Target, a tetratricopeptide repeat protein from Nostoc sp.: MLFIKFSCVAAYPHHESQSLSQFSYLHSALGEIPQAIDYGEQALAIAQNVNNSLFKGIALAVLGLAYLEAGKFVHSLRFIVASFIALPPWRGGDSKLLLALILKRFFKYLSKLSFIHLKKFIE

Starting binder, a nanobody (VHH): QVQLVETGGGLVQPGGSLRLSCTASGFSISDYMMTWYRQAPGKQRELVAVITSRGTTLNYTDSVRGRFTISRDNTKNMVYLQMNSLKPEDTAVYYCNVYVLNSWGQGTQVTVSS

The two are predicted to dock like this:
Amino acid sequence: MLFIKFSCVAAYPHHESQSLSQFSYLHSALGEIPQAIDYGEQALAIAQNVNNSLFKGIALAVLGLAYLEAGKFVHSLRFIVASFIALPPWRGGDSKLLLALILKRFFKYLSKLSFIHLKKFIE
Amino acid sequence: QVQLVETGGGLVQPGGSLRLSCTASGFSISDYMMTWYRQAPGKQRELVAVITSRGTTLNYTDSVRGRFTISRDNTKNMVYLQMNSLKPEDTAVYYCNVYVLNSWGQGTQVTVSS
């Protein structure tokens, strides 16, 4: 069972970004991909506005998850790479765990690919 | 290759209007959040407006609320910024951006002067 943290402080933009990322993650887990993408993009926009690398990385990671659950593997990888670049290596332990779990799921999906489906994955 | 090209800037009197266009190539904007920034001389670049891949809009500069409207046309692969009731403080270079692709245009100059 996955525990999701919710922000109780909606008046602070950095907490709003984190809360929206958590909503994005929840919607991905529920299979509600359009909502997951919309929440993740709003989280990213707020993180960009306040220029916060940690929240940018978190938002990018949950967007990577949303696209992975949608089966858009190349698109998902773009967001995963962008998340890795935004997250500093010595910060965001919980965020690195989230990224690792997303990568584990990504490679699990890759292991199910066959030669017949390789073209679809590259697209 | 990913490319963004801004057009539509120019010299305009206070109270006037301009419509900026951002033409994307090398990728489809339909899957991406699109952003307008501006940078006035001697100031840091600031976020002006965002439109999500689903069409949700966010305006970040209080001084532009009610005056600037961001929109997208995914079939033309274009993003727009409609700027109305322009003021001298809107004078800046305006940039289109896709964060996840680390892609910026060259910018288009908007000058609001009597």

The site was mostly helical. It ran from the target's acidic Asp38 and Glu41, past Leu44, Ala45 and Gln48, to Lys56 and a patch around Lys72, His75, Arg78 and Phe79. The binder's CDR2 faced the acidic end, CDR1 reached from Glu41 to Arg78, and CDR3 lay against Lys56 and Phe79. Numbering is sequential along each chain, with no antibody scheme applied. All structures and binding outcomes here were predicted by computation, and none was measured.

The first variant combined Met33Gln in CDR1 with Thr52Ser in CDR2 and ranked better than the start. Methionine had rested against the target's Glu41, Leu44 and Ala45, whereas glutamine, similar in length but polar, hydrogen-bonded to the Glu41 backbone. Serine gave up threonine's hydrogen bond to target Asp38, which formed a salt bridge with binder Arg54. Neither replacement could be credited separately, and both were carried forward in the incumbent, the best design so far.

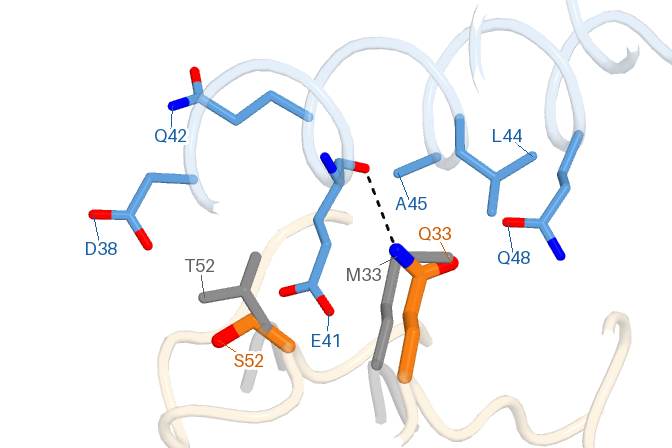
Met33Gln and Thr52Ser near target Asp38, Glu41, Leu44 and Ala45, with old side chains gray, new ones orange and target residues blue. The close-ups each come from a single predicted structure, whose polar contacts are dashed; the text follows the consensus of the predictions, so the two can differ.

Leu58Arg in CDR2 ranked lower than the incumbent. Leucine had lain against the target's Glu41 and Ala45, while arginine found no lasting partner despite the acids nearby. This suggested that nonpolar packing served the position better than a long, charged side chain.

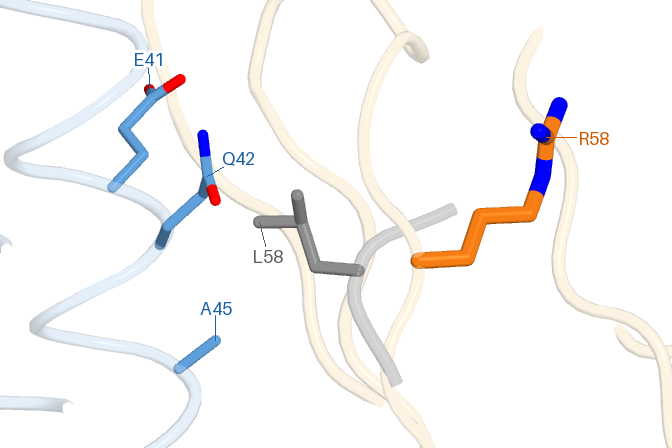
Leu58Arg beside target Glu41, Gln42 and Ala45.

With the reversion Ser52Thr and Tyr99Asp in CDR3, computed binding went down. Aspartate exchanged tyrosine's packing against target Lys56 and Leu60 for a salt bridge to Lys56 and contact with Gln48. Threonine settled against target Glu41, but binder Leu58 lost that residue and binder Arg54 lost its salt bridge. Either replacement could have caused the decline.

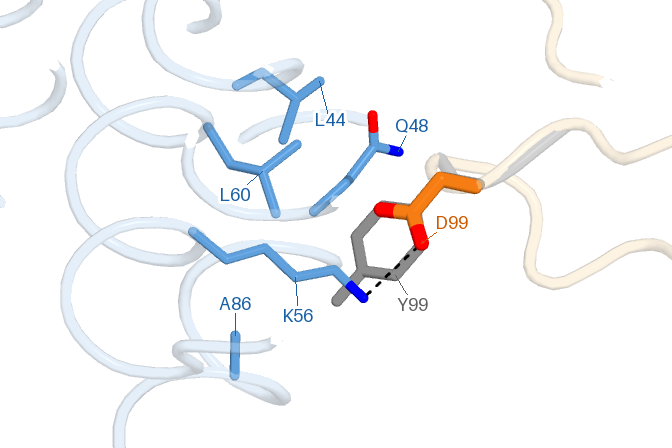
Tyr99Asp among target Gln48, Lys56 and Leu60.

Arg54Asn and Asn59Gln, both in CDR2, together ranked worse. Neutral, shorter Asn54 could not keep the salt bridge to target Asp38, and Gln59 touched target Ala45 in place of hydrogen-bonding to Asn49. The lost polar interactions probably outweighed the added packing.

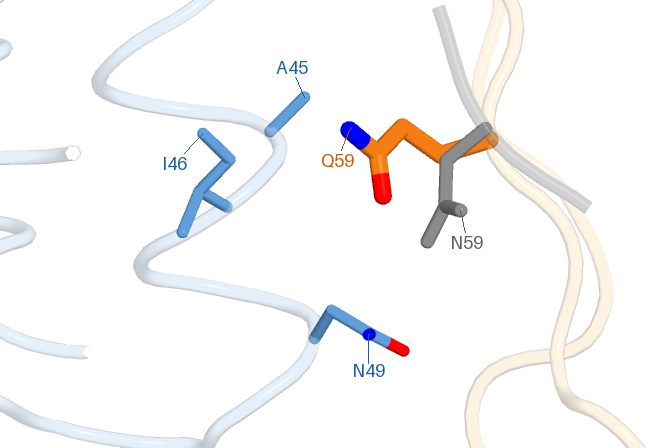
Asn59Gln alongside target Ala45, Ile46 and Asn49.

A variant carrying Asn59Ser and Tyr99Trp ranked far lower. In the incumbent, Asn59 hydrogen-bonded to target Asn49, and Tyr99 leaned on target Lys56 and Leu60. The variant could not be placed reliably on the target, so crowding by the larger tryptophan ring remained only a guess.

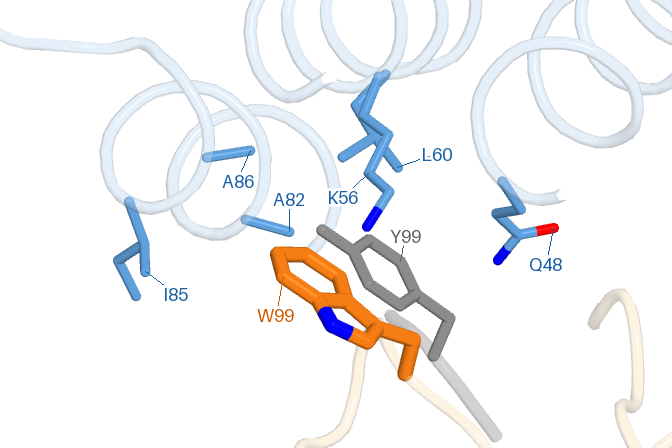
Tyr99Trp with target Gln48, Lys56, Leu60 and Ala82.

Pairing Tyr32Leu in CDR1 with Val100Ala in CDR3 sent computed binding sharply down. Tyrosine had touched the target's His75 and hydrogen-bonded to Arg78, while valine had packed against Arg78 and Phe79. No trustworthy binding arrangement emerged. Trimming both side chains may have removed too much support from one patch.

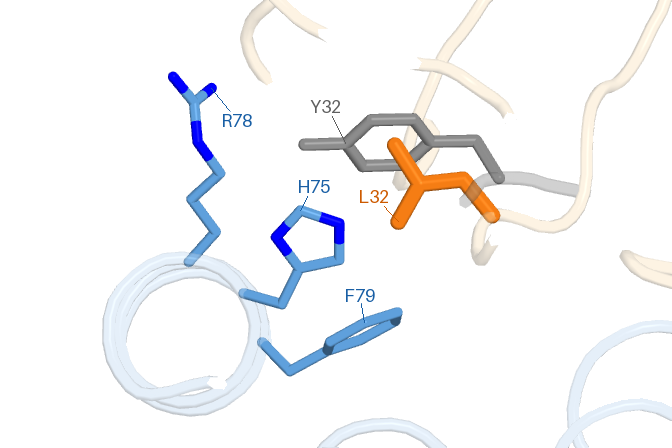
Tyr32Leu near target His75, Arg78 and Phe79.

Ser53Asp, alone in CDR2, ranked far worse. Serine had hydrogen-bonded to target Glu41 through its backbone and its hydroxyl. The variant's placement was too uncertain to read contacts from, but a likely explanation was that aspartate removed a hydrogen-bond donor and set one negative charge against another.

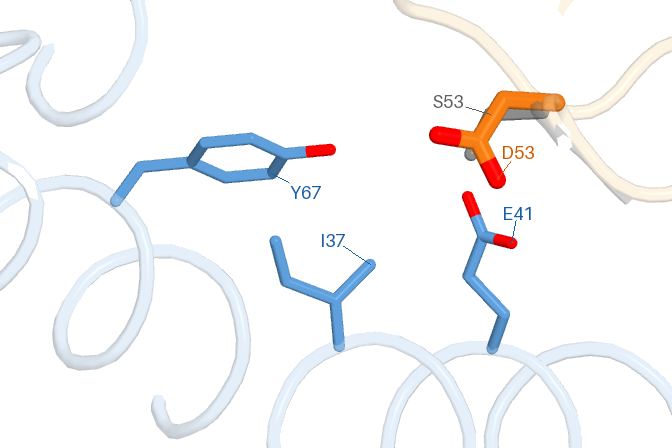
Ser53Asp, laid onto the earlier design's pose, with target Ile37, Glu41 and Tyr67.

Computed binding fell steeply with Arg54Ser plus Leu58Lys. The salt bridge to target Asp38 and leucine's packing against Glu41 and Ala45 disappeared, and neither new side chain engaged the target consistently. A positive charge at binder position 58 apparently could not stand in for the one removed from 54.

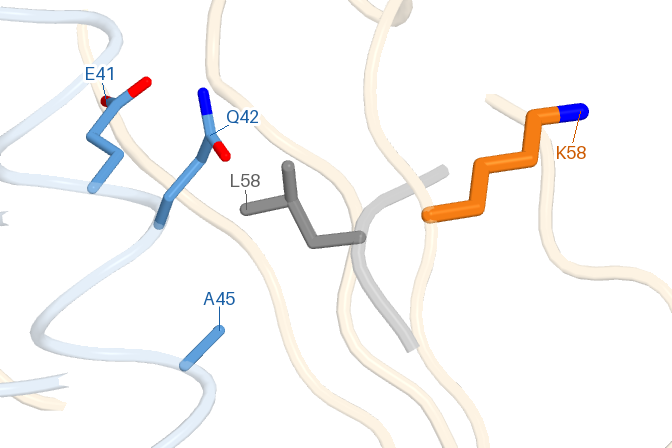
Leu58Lys next to target Glu41, Gln42 and Ala45.

The single replacement Gln33Val ranked far below the incumbent. Valine still touched target Glu41 but could not make glutamine's hydrogen bond to its backbone. Extra packing by binder Tyr32 and Val50 did not compensate, which suggested that position 33 benefited from reach and a polar tip.

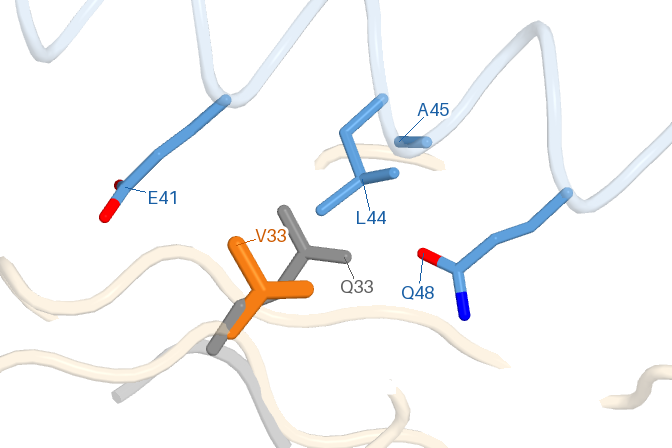
Gln33Val facing target Glu41, Leu44, Ala45 and Gln48.

Val100Phe lowered computed binding. Valine had contacted the target's Arg78 and Phe79, whereas phenylalanine kept only Arg78, and binder Tyr99 picked up contacts with target Phe79 and Ala82. The bulky ring seemed to rearrange the CDR3 packing without improving the fit.

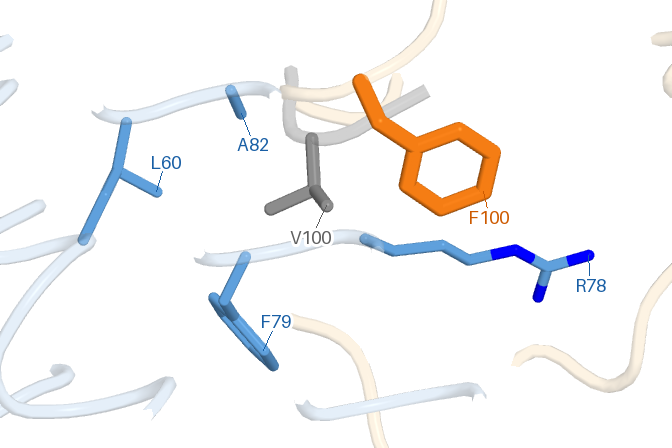
Val100Phe amid target Leu60, Arg78, Phe79 and Ala82.

Asp31Ile in CDR1, made with Val100Ile, ranked much lower. Ile31 stayed against target His75 but lost the backbone hydrogen bond there and the salt bridge to Lys72, and binder Tyr32 also came away from His75. Ile100 kept target Phe79 and traded Arg78 for Ala82. The missing charge pair was a plausible cause, though it was not tested alone.

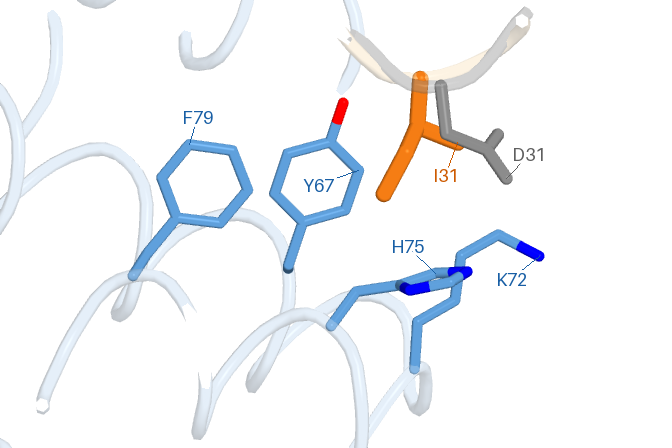
Asp31Ile beside target Tyr67, Lys72 and His75.

Tyr99Glu, on its own, ranked higher. Where tyrosine had packed against the target's Lys56 and Leu60, glutamate formed a salt bridge with Lys56, hydrogen-bonded to Gln48 and lay against both. Binder Gln33 also gained contact with target Leu44. Glutamate's extra methylene may have positioned the charge better than aspartate could, although Ser52Thr clouded that earlier comparison. This variant became the incumbent, carrying Gln33, Ser52 and Glu99.

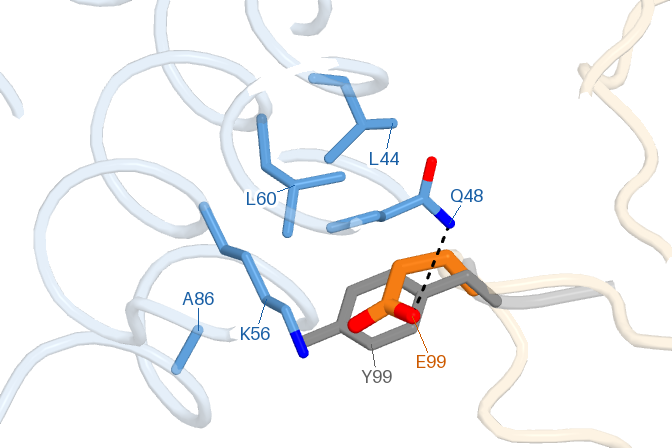
Tyr99Glu among target Leu44, Gln48, Lys56 and Leu60.

Against this incumbent, Tyr32Asn with Gln33Val ranked far worse. Tyr32 had engaged target His75 and Arg78, and Gln33 by now touched target Leu44 and hydrogen-bonded to Gln48. The prediction gave no dependable complex to inspect, but the decline agreed with the earlier result for Gln33Val alone.

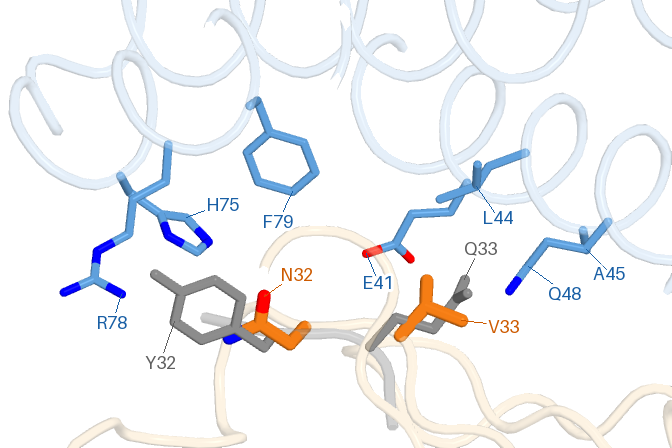
Tyr32Asn and Gln33Val with target Leu44, Gln48, His75 and Arg78.

Computed binding went down when Leu58Ile was combined with Asn59Arg. Asparagine had only grazed target Asn49 in this incumbent, and arginine reached Ala45 and Ile46. Isoleucine, however, did not keep leucine's hold on target Glu41 and Ala45. Because it branches closer to the backbone, this hinted that shape mattered at position 58 as well as hydrophobicity.

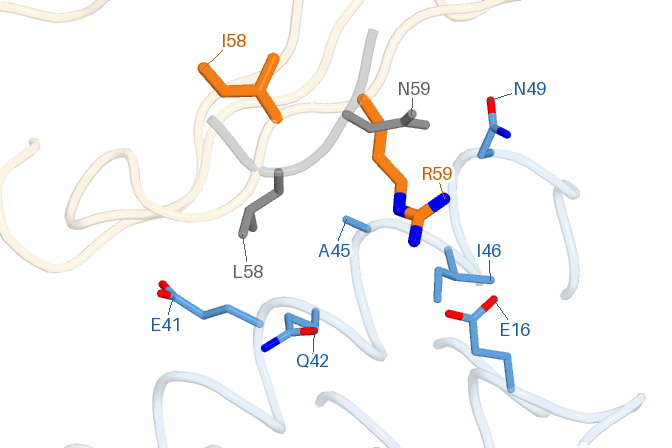
Leu58Ile and Asn59Arg near target Glu41, Ala45, Ile46 and Asn49.

The variant with Tyr32Leu and Leu58Phe ranked lower. Leu32 kept target His75 and added Phe79, but had no hydroxyl to bond with Arg78. Phe58 retained target Ala45 while shifting from Glu41 to Gln42. Both new side chains still packed, so the cost may have come from the lost hydrogen bond, the shifted contact or both.

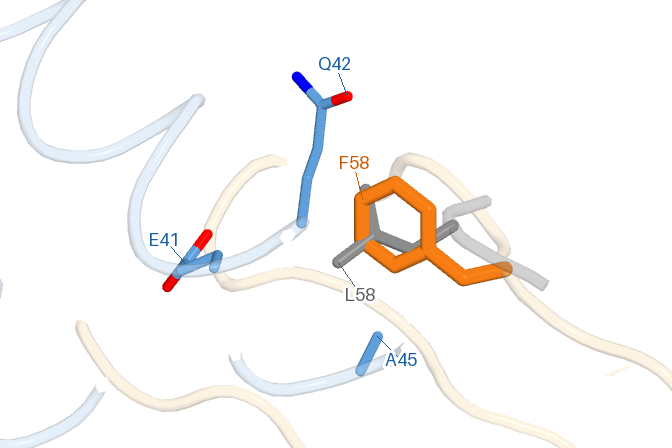
Leu58Phe alongside target Glu41, Gln42 and Ala45.

Ser52Arg ranked worse than the incumbent. Serine had scarcely brushed target Glu41, while arginine lay against it and formed a salt bridge with Asp38. At the same time, binder Arg54 lost its own bridge to Asp38 and binder Leu58 lost Glu41. The same losses had appeared in the Ser52Thr variant, suggesting that a larger residue here disturbed its neighbours.

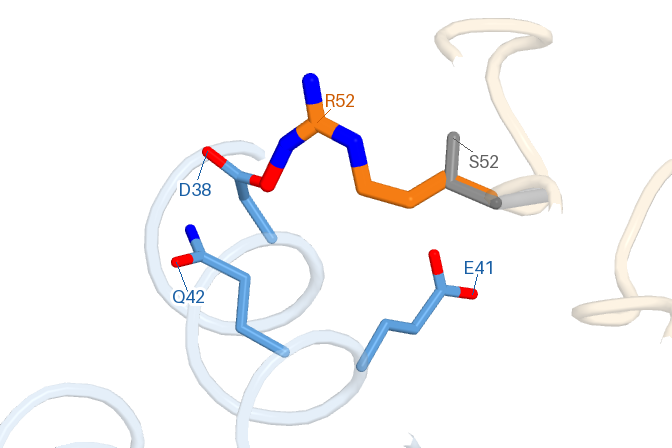
Ser52Arg facing target Asp38, Glu41 and Gln42.

The best design overall carried Met33Gln, Thr52Ser and Tyr99Glu. It ranked far better than the start, and its interface was predicted with moderate confidence.

Final sequence: QVQLVETGGGLVQPGGSLRLSCTASGFSISDYQMTWYRQAPGKQRELVAVISSRGTTLNYTDSVRGRFTISRDNTKNMVYLQMNSLKPEDTAVYYCNVEVLNSWGQGTQVTVSS

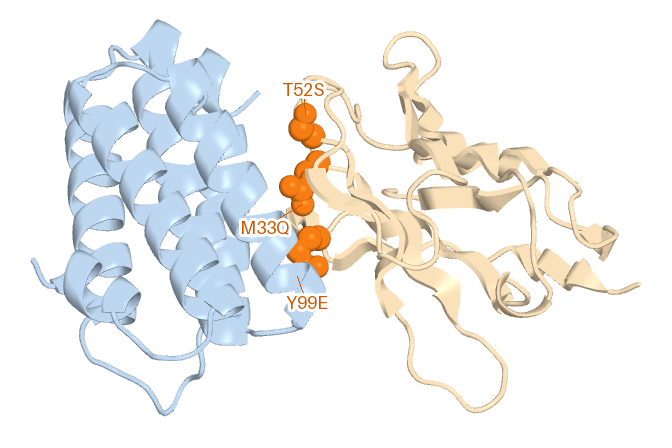
The whole final complex, with the target pale blue, the binder pale orange and the side chains that differ from the start as orange spheres.

Taken together, the predictions favored a binder that answered the target's charges locally: Arg54 opposite Asp38, Asp31 opposite Lys72, and Glu99 opposite Lys56, the last supported by a single replacement. They also favored hydrogen-bonding side chains, with Ser53 at target Glu41, Tyr32 at target Arg78, and Gln33 joining Thr35 and Glu99 around target Gln48. For packing, they preferred moderately sized aliphatic residues, Leu58 against target Glu41 and Ala45 and Val100 against target Arg78 and Phe79, with a small serine at binder position 52.

The clearest things to avoid in the binder, each tested alone, were aspartate at 53, valine at 33, arginine at 52 or 58, and phenylalanine at 100. Replacing Asp31, Tyr32, Arg54 or Asn59 was also disfavored, although that evidence came only from paired replacements. A new salt bridge was not enough in itself: it accompanied better predicted binding only when the existing bridges and the CDR2 packing stayed in place.